# Refining a minibinder against NADPH-dependent 7-cyano-7-deazaguanine reductase

The target is NADPH-dependent 7-cyano-7-deazaguanine reductase from a candidate-phyla bacterium, possibly a single domain of it.

Target sequence: MSDTTFKQYEENEDYKERSASEIRSEIKKEAPLLSFEFQEQGEGEHWVTIASPEFTAICPFSNWPDFGSVEIQYVPNKKCLELKSFKIYINSYRNVKVFHETVTEIIFADFLEAVEPKKAKIVVDMNVRGNIKTICKKYYNCLDTSN

Starting binder: GISYEIEIYFFLGGFVVYMKLDKPFTIEELFQAFKHPEIKKELEKLAEEFNEKMKKLEEEGASEEDFEKEKNKFARGIKKLLKKYRKILEEENQ

All structures and binding effects described here are predicted by computation, and none has been measured.

## Round 1: glutamate 28 to valine, glutamine 32 to methionine

These swaps in the binder's first helix are predicted to strengthen binding. Val28 keeps the glutamate's contact with target Phe99 but gives up Phe61. Met32 still touches target Phe61 and also reaches Tyr15, which gains a hydrogen bond from binder Lys35. Nonpolar side chains plausibly suit this aromatic patch, though neither swap can be credited alone. The variant becomes the template, the best design so far, on which new swaps are made and judged.

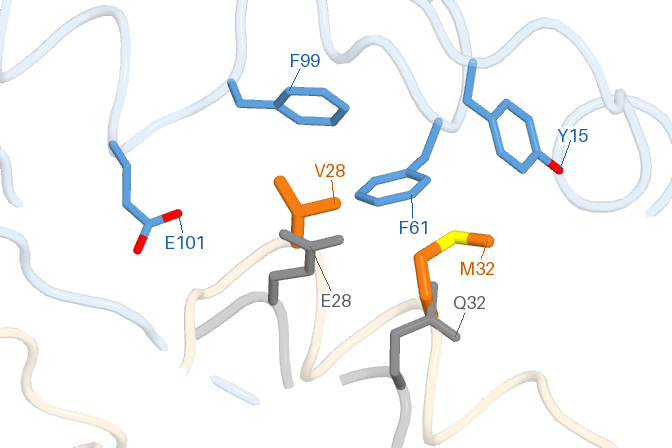
Val28 and Met32 near target Tyr15, Phe61 and Phe99, with old side chains gray, new ones orange and target residues blue. Only one of the repeated predictions is pictured each time, with dashes for its possible hydrogen bonds; the text goes by what most predictions agree on, which may be fewer bonds.

## Round 2: aspartate 22 to asparagine, phenylalanine 31 to arginine, glutamate 44 to aspartate

Together, the swaps are predicted to weaken binding, and the template stands. In the first helix, Phe31 rests against target Phe61 and Ile132. Arginine keeps Phe61 and hydrogen-bonds to the target's Arg129 backbone, but loses Ile132, perhaps a poor trade. Loop position 22 makes no lasting contact either way, while Asp44 in the second helix newly touches target Thr5.

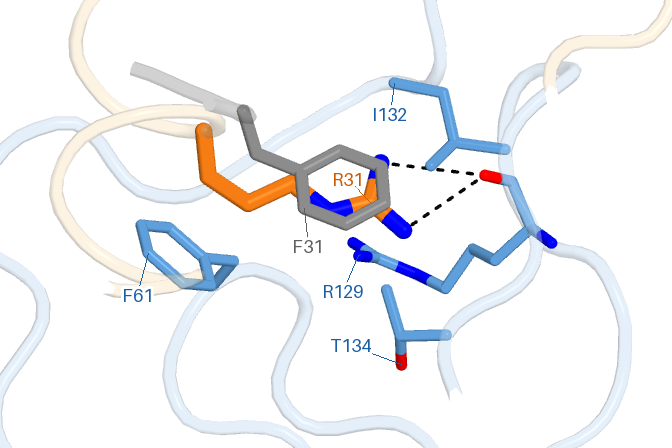
Phenylalanine 31 to arginine, with target Phe61, Arg129 and Ile132.

## Round 3: glutamate 7 to aspartate, tyrosine 9 to asparagine

Shortening these side chains on the binder's first strand is expected to hurt, so neither is kept. This strand pairs with a target strand, and the backbone hydrogen bonds from position 7 to Ile135 and from position 9 to Lys133 survive. Asp7 even retains the salt bridge to target Lys137. The contacts do not explain the loss.

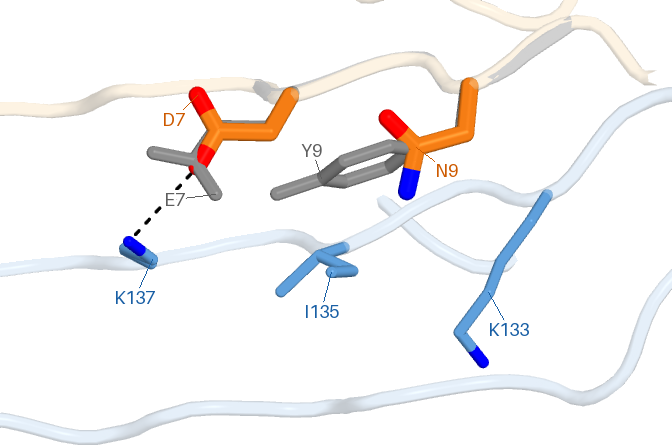
Asp7 and Asn9 opposite target Lys133, Ile135 and Lys137.

## Round 4: phenylalanine 11 to alanine

This single swap is predicted to destabilize the complex severely and is discarded. Further along the first strand, Phe11 lays its ring against target Val128 and Asn131. Alanine still hydrogen-bonds to Asn131 through its backbone but loses both side-chain contacts. Strand pairing alone appears insufficient here, and the ring likely anchors this end.

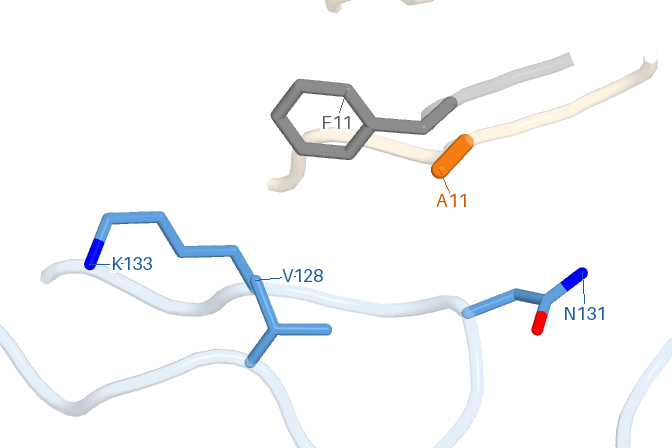
Phenylalanine 11 to alanine, with target Val128, Asn131 and Lys133.

## Round 5: phenylalanine 31 to arginine

On its own, the arginine is predicted to impair binding, and the template keeps Phe31. This time Arg31 touches both target Phe61 and Ile132 and bonds to the Arg129 backbone, so losing Ile132 cannot be the whole explanation. A charged, flexible chain may fit this greasy spot less well in the current pose. As in round 2, binder Lys35 also loses its bond to target Tyr15.

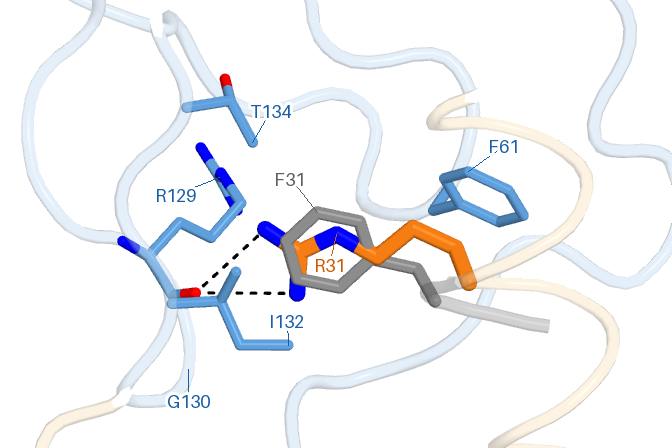
Phenylalanine 31 to arginine, among target Phe61, Arg129 and Ile132.

## Round 6: isoleucine 2 to threonine, glutamate 5 to methionine

This first-strand pair is predicted to be deleterious and is dropped. Ile2 touches target Leu112 and Tyr140, whereas the smaller, more polar threonine reaches only Tyr140. Met5 keeps the backbone pairing with target Lys137 and lies against Lys137 and Tyr139, but forfeits the glutamate's hydrogen bond to Tyr139. Either loss could be responsible.

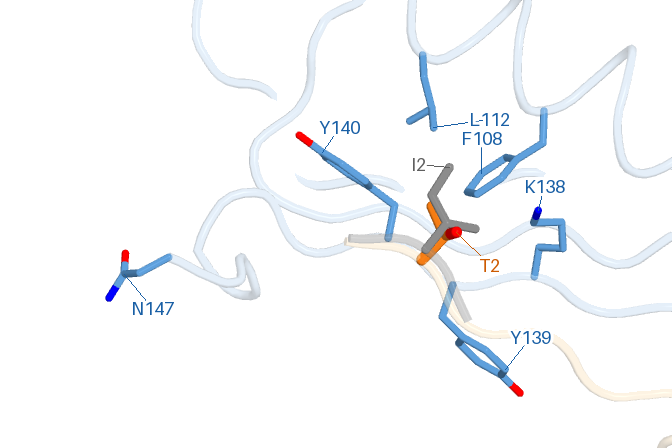
Isoleucine 2 to threonine, near target Leu112 and Tyr140.

## Round 7: phenylalanine 25 to tyrosine

Adding a hydroxyl to this binder loop residue is predicted to be neutral, leaving the template unchanged. Phe25 only grazes target Glu101, and the tyrosine finds no lasting partner. The bond between binder Lys35 and target Tyr15 disappears here too, which suggests that it matters little by itself.

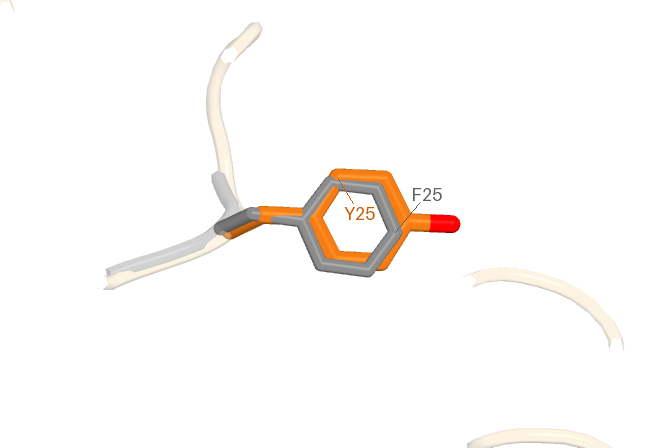
Phenylalanine 25 to tyrosine, with no target residue near enough to draw.

## Round 8: phenylalanine 11 to glutamine, lysine 35 to proline

Binding is predicted to weaken sharply, and the swaps are rejected. The variant cannot be placed reliably on the target, so its contacts are unknown. Glutamine removes the ring that covers target Val128 and Asn131, echoing round 4. Proline removes the hydrogen bond to target Tyr15 and, lacking a backbone amide hydrogen, may disturb the binder's first helix.

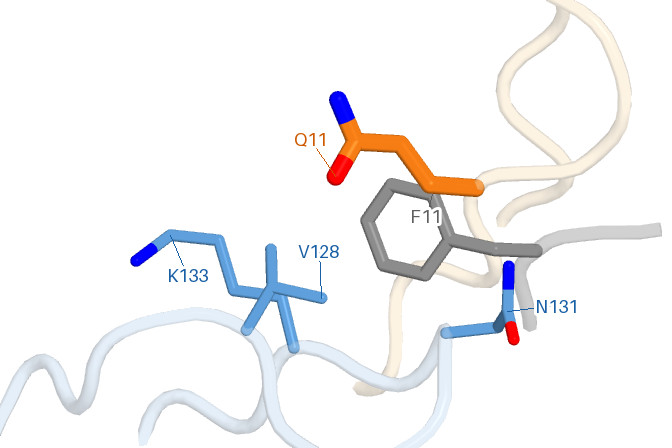
Phenylalanine 11 to glutamine, with target Val128, Asn131 and Lys133.

## Round 9: glutamate 5 to proline, phenylalanine 11 to methionine, isoleucine 27 to alanine

The combination is expected to hurt badly and is set aside. No dependable binding pose emerges, and each swap is a suspect. Proline is poorly suited to continuing position 5's strand pairing with target Lys137. Methionine lacks the flat ring of Phe11. In the first helix, alanine removes most of the side chain that Ile27 sets against target Glu101 and Thr134.

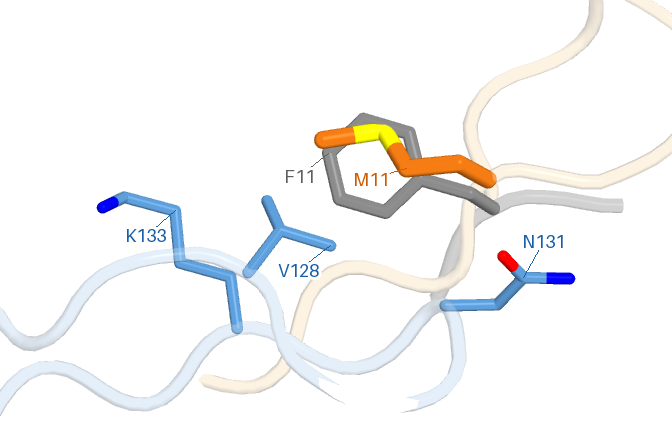
Phenylalanine 11 to methionine, beside target Val128, Asn131 and Lys133.

## Round 10: valine 28 to phenylalanine, methionine 32 to valine

Revisiting these helix positions is predicted to impair binding, so Val28 and Met32 stay. Phe28 touches target Phe61 as well as Phe99, but the shorter Val32 keeps only Phe61 and misses Tyr15. Binder Thr26 also loses contact with target Glu101, and Lys35 its bond to Tyr15. Both pairs are nonpolar, so where the bulk sits seems to matter.

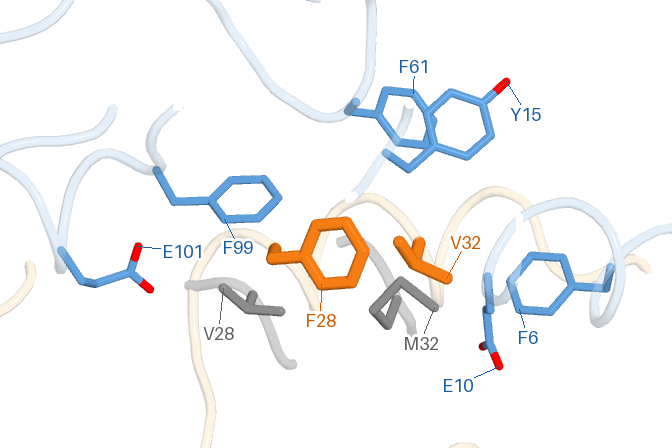
Phe28 and Val32 near target Tyr15, Phe61 and Phe99.

## Round 11: tyrosine 9 to phenylalanine, phenylalanine 31 to methionine

These conservative swaps are predicted to destabilize the complex and are not retained. Phe9 keeps its backbone pairing and adds side-chain contact with target Lys133 and Ile135. Met31 touches target Phe61 and Ile132, just as the ring does. Binder Ile8 slips off target Thr134, but otherwise the contacts offer little explanation.

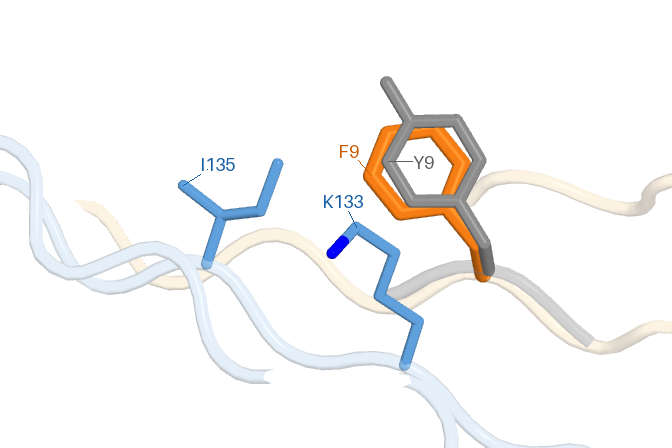
Tyrosine 9 to phenylalanine, with target Lys133 and Ile135.

## Round 12: isoleucine 2 to histidine, glutamate 5 to lysine, phenylalanine 31 to glutamate

The trio is predicted to be strongly deleterious, and the template holds. Without a trustworthy pose, only the old contacts offer clues. Histidine brings polarity toward target Leu112 and Tyr140, lysine puts a positive charge opposite target Lys137, and glutamate puts a negative charge where a ring meets target Phe61 and Ile132. Any of these could contribute.

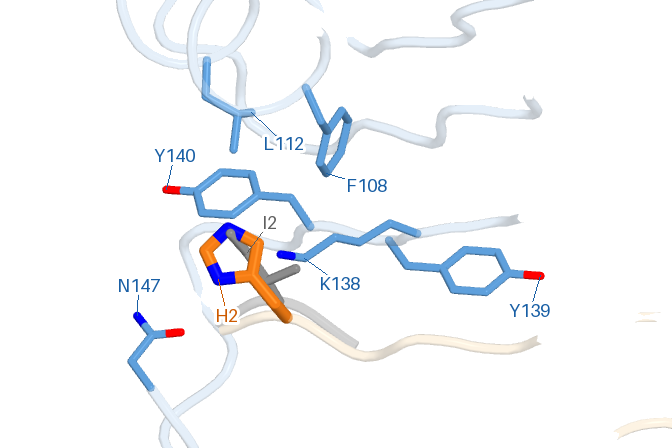
Isoleucine 2 to histidine, near target Leu112 and Tyr140.

## Round 13: leucine 21 to valine, phenylalanine 25 to tyrosine, phenylalanine 31 to arginine

In combination, these swaps are predicted to improve binding, and all enter the template. Tyr25 now lies against target Glu101 and Thr102, hydrogen-bonding to Thr102 and Glu105 and, through its backbone, to Glu101. The backbones of binder Thr26 and Val28 also bond to Glu101, whose carboxylate suits the exposed amides at the start of a helix. Arg31 keeps target Phe61 but not Ile132. Position 21, on the second strand, has no lasting target contact before or after.

Separately, Tyr25 is predicted to be neutral and Arg31 deleterious, so context evidently matters. The smaller Val21 may let the loop and helix settle differently, but no variant isolates it.

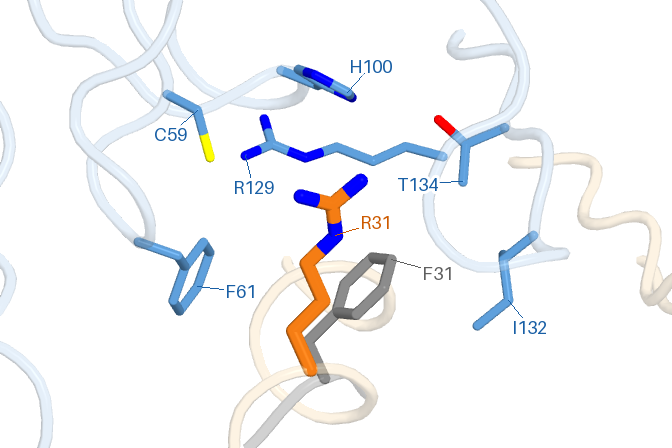
Phenylalanine 31 to arginine, with target Phe61, His100, Arg129 and Ile132.

## Round 14: serine 3 to glutamate, arginine 31 to asparagine

This pair is predicted to impair binding greatly and goes no further. The modelled pose is too uncertain to interpret. In the template, Ser3 pairs with target Tyr139 through its backbone, which glutamate could in principle also do. Asparagine may be too short and polar to replace Arg31 against target Phe61, though the blame cannot be divided.

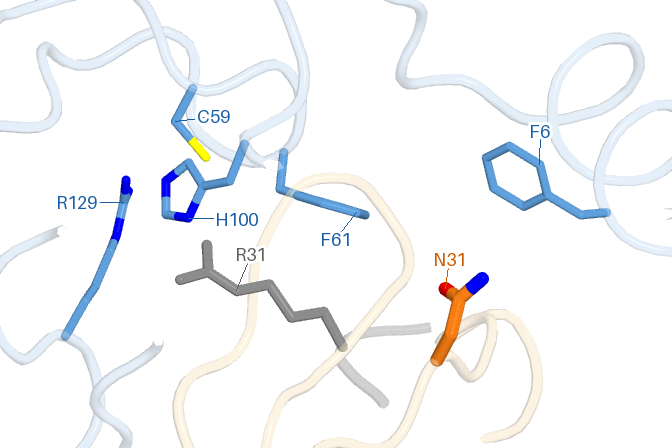
Arginine 31 to asparagine, laid onto the template's pose near target Phe61 and Arg129.

## Round 15: serine 3 to leucine, isoleucine 6 to histidine

The complex is predicted to be destabilized by these strand swaps, so both are abandoned. Leu3 preserves the pairing with target Tyr139. His6 keeps the isoleucine's contact with target Glu101, adds Cys136 and Lys137, and hydrogen-bonds to the Lys137 backbone. However, binder Tyr4 loses contact with target Glu101, and Tyr9 its side-chain contact with Lys133. The local gain may come at the expense of the neighbors' fit.

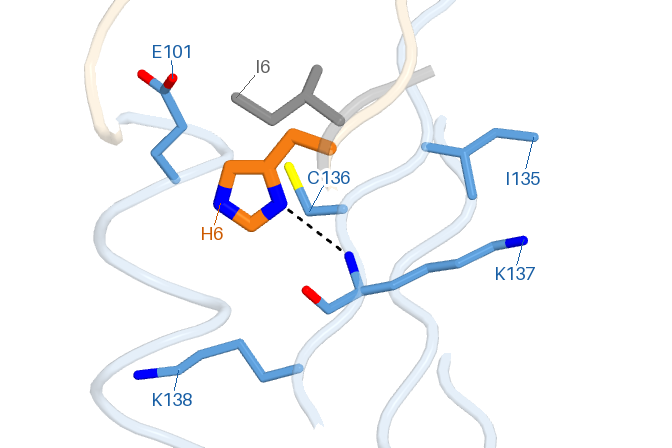
Isoleucine 6 to histidine, with target Glu101, Cys136 and Lys137.

## Round 16: asparagine 51 to valine

This swap in the binder's second helix is predicted to be beneficial and joins the template. Asn51 has no lasting target contact, whereas valine meets Thr4 near the target's N-terminus. Binder Leu12 also gains contact with target Phe6, Phe11 with Lys133, and Lys35 with the Tyr15 side chain. A small nonpolar surface probably suits the threonine's methyl group and helps this target segment settle against the binder.

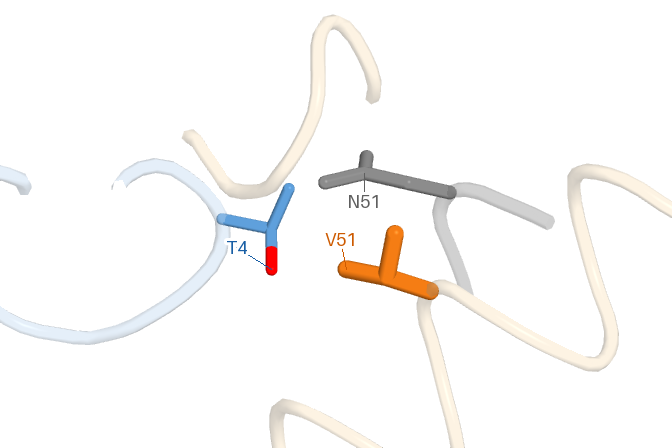
Asparagine 51 to valine, beside target Thr4.

## Round 17: phenylalanine 11 to tyrosine, leucine 12 to glutamine, lysine 35 to aspartate

These swaps are predicted to weaken binding drastically and are left out. No credible pose is found. Tyrosine adds a hydroxyl to the ring that meets target Val128, Asn131 and Lys133. Glutamine replaces the leucine against target Thr5 and Phe6 with a polar group. Aspartate reverses the charge and shortens the chain that touches target Tyr15 and bonds to the Asn12 backbone. Their separate effects are unknown.

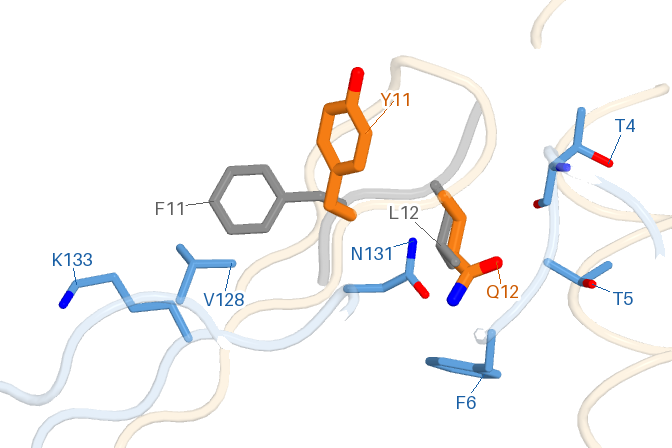
Tyr11 and Gln12 laid onto the template's pose, near target Thr5, Phe6, Val128 and Asn131.

## What the predictions favor

The best design is the round 16 template, carrying Val21, Tyr25, Val28, Arg31, Met32 and Val51. It has a confidently modelled interface and is predicted to bind far more strongly than the starting binder.

Final binder: GISYEIEIYFFLGGFVVYMKVDKPYTIVELRMAFKHPEIKKELEKLAEEFVEKMKKLEEEGASEEDFEKEKNKFARGIKKLLKKYRKILEEENQ

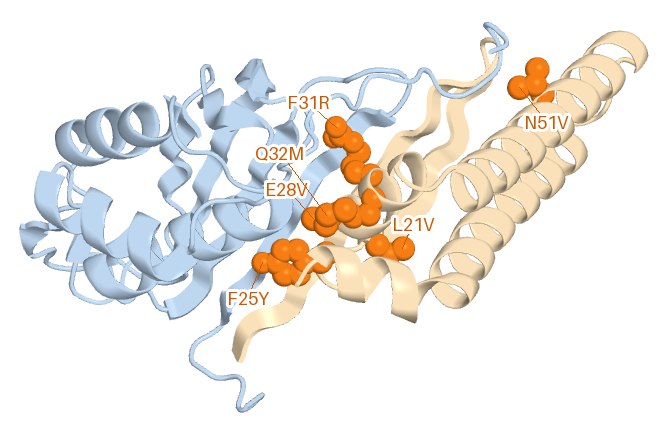
The final complex, with the target pale blue, the binder pale orange and the changed side chains as orange spheres.

The predictions favor a binder strand whose odd-numbered residues from 1 to 11 pair with the target from Asn141 back to Asn131. Phe11 near target Val128 has the clearest support, since every variant replacing it is predicted to bind far more weakly. With less direct evidence, they favor nonpolar Ile2 by target Tyr140, Glu5 bonding to Tyr139, Glu7 bridging to Lys137, and Tyr9 against Lys133.

Around the first helix, the models favor Tyr25 hydrogen-bonding to target Thr102, backbone bonds from binder residues 25 to 28 to target Glu101, compact Val28 on Phe99, and long, nonpolar Met32 spanning Tyr15 and Phe61. Position 31 appears to need a large side chain against target Phe61. Arginine is favored only alongside Val21 and Tyr25, and in the final model it forms a salt bridge with target Glu10 while sitting near the like-charged Arg129. Nonpolar Leu12 and Val51 accommodate the target's Thr4 to Phe6.

The predictions argue against shrinking Phe11 and, more tentatively, against proline in the contacting strand or helix and polar replacements at binder positions 2, 6 and 12.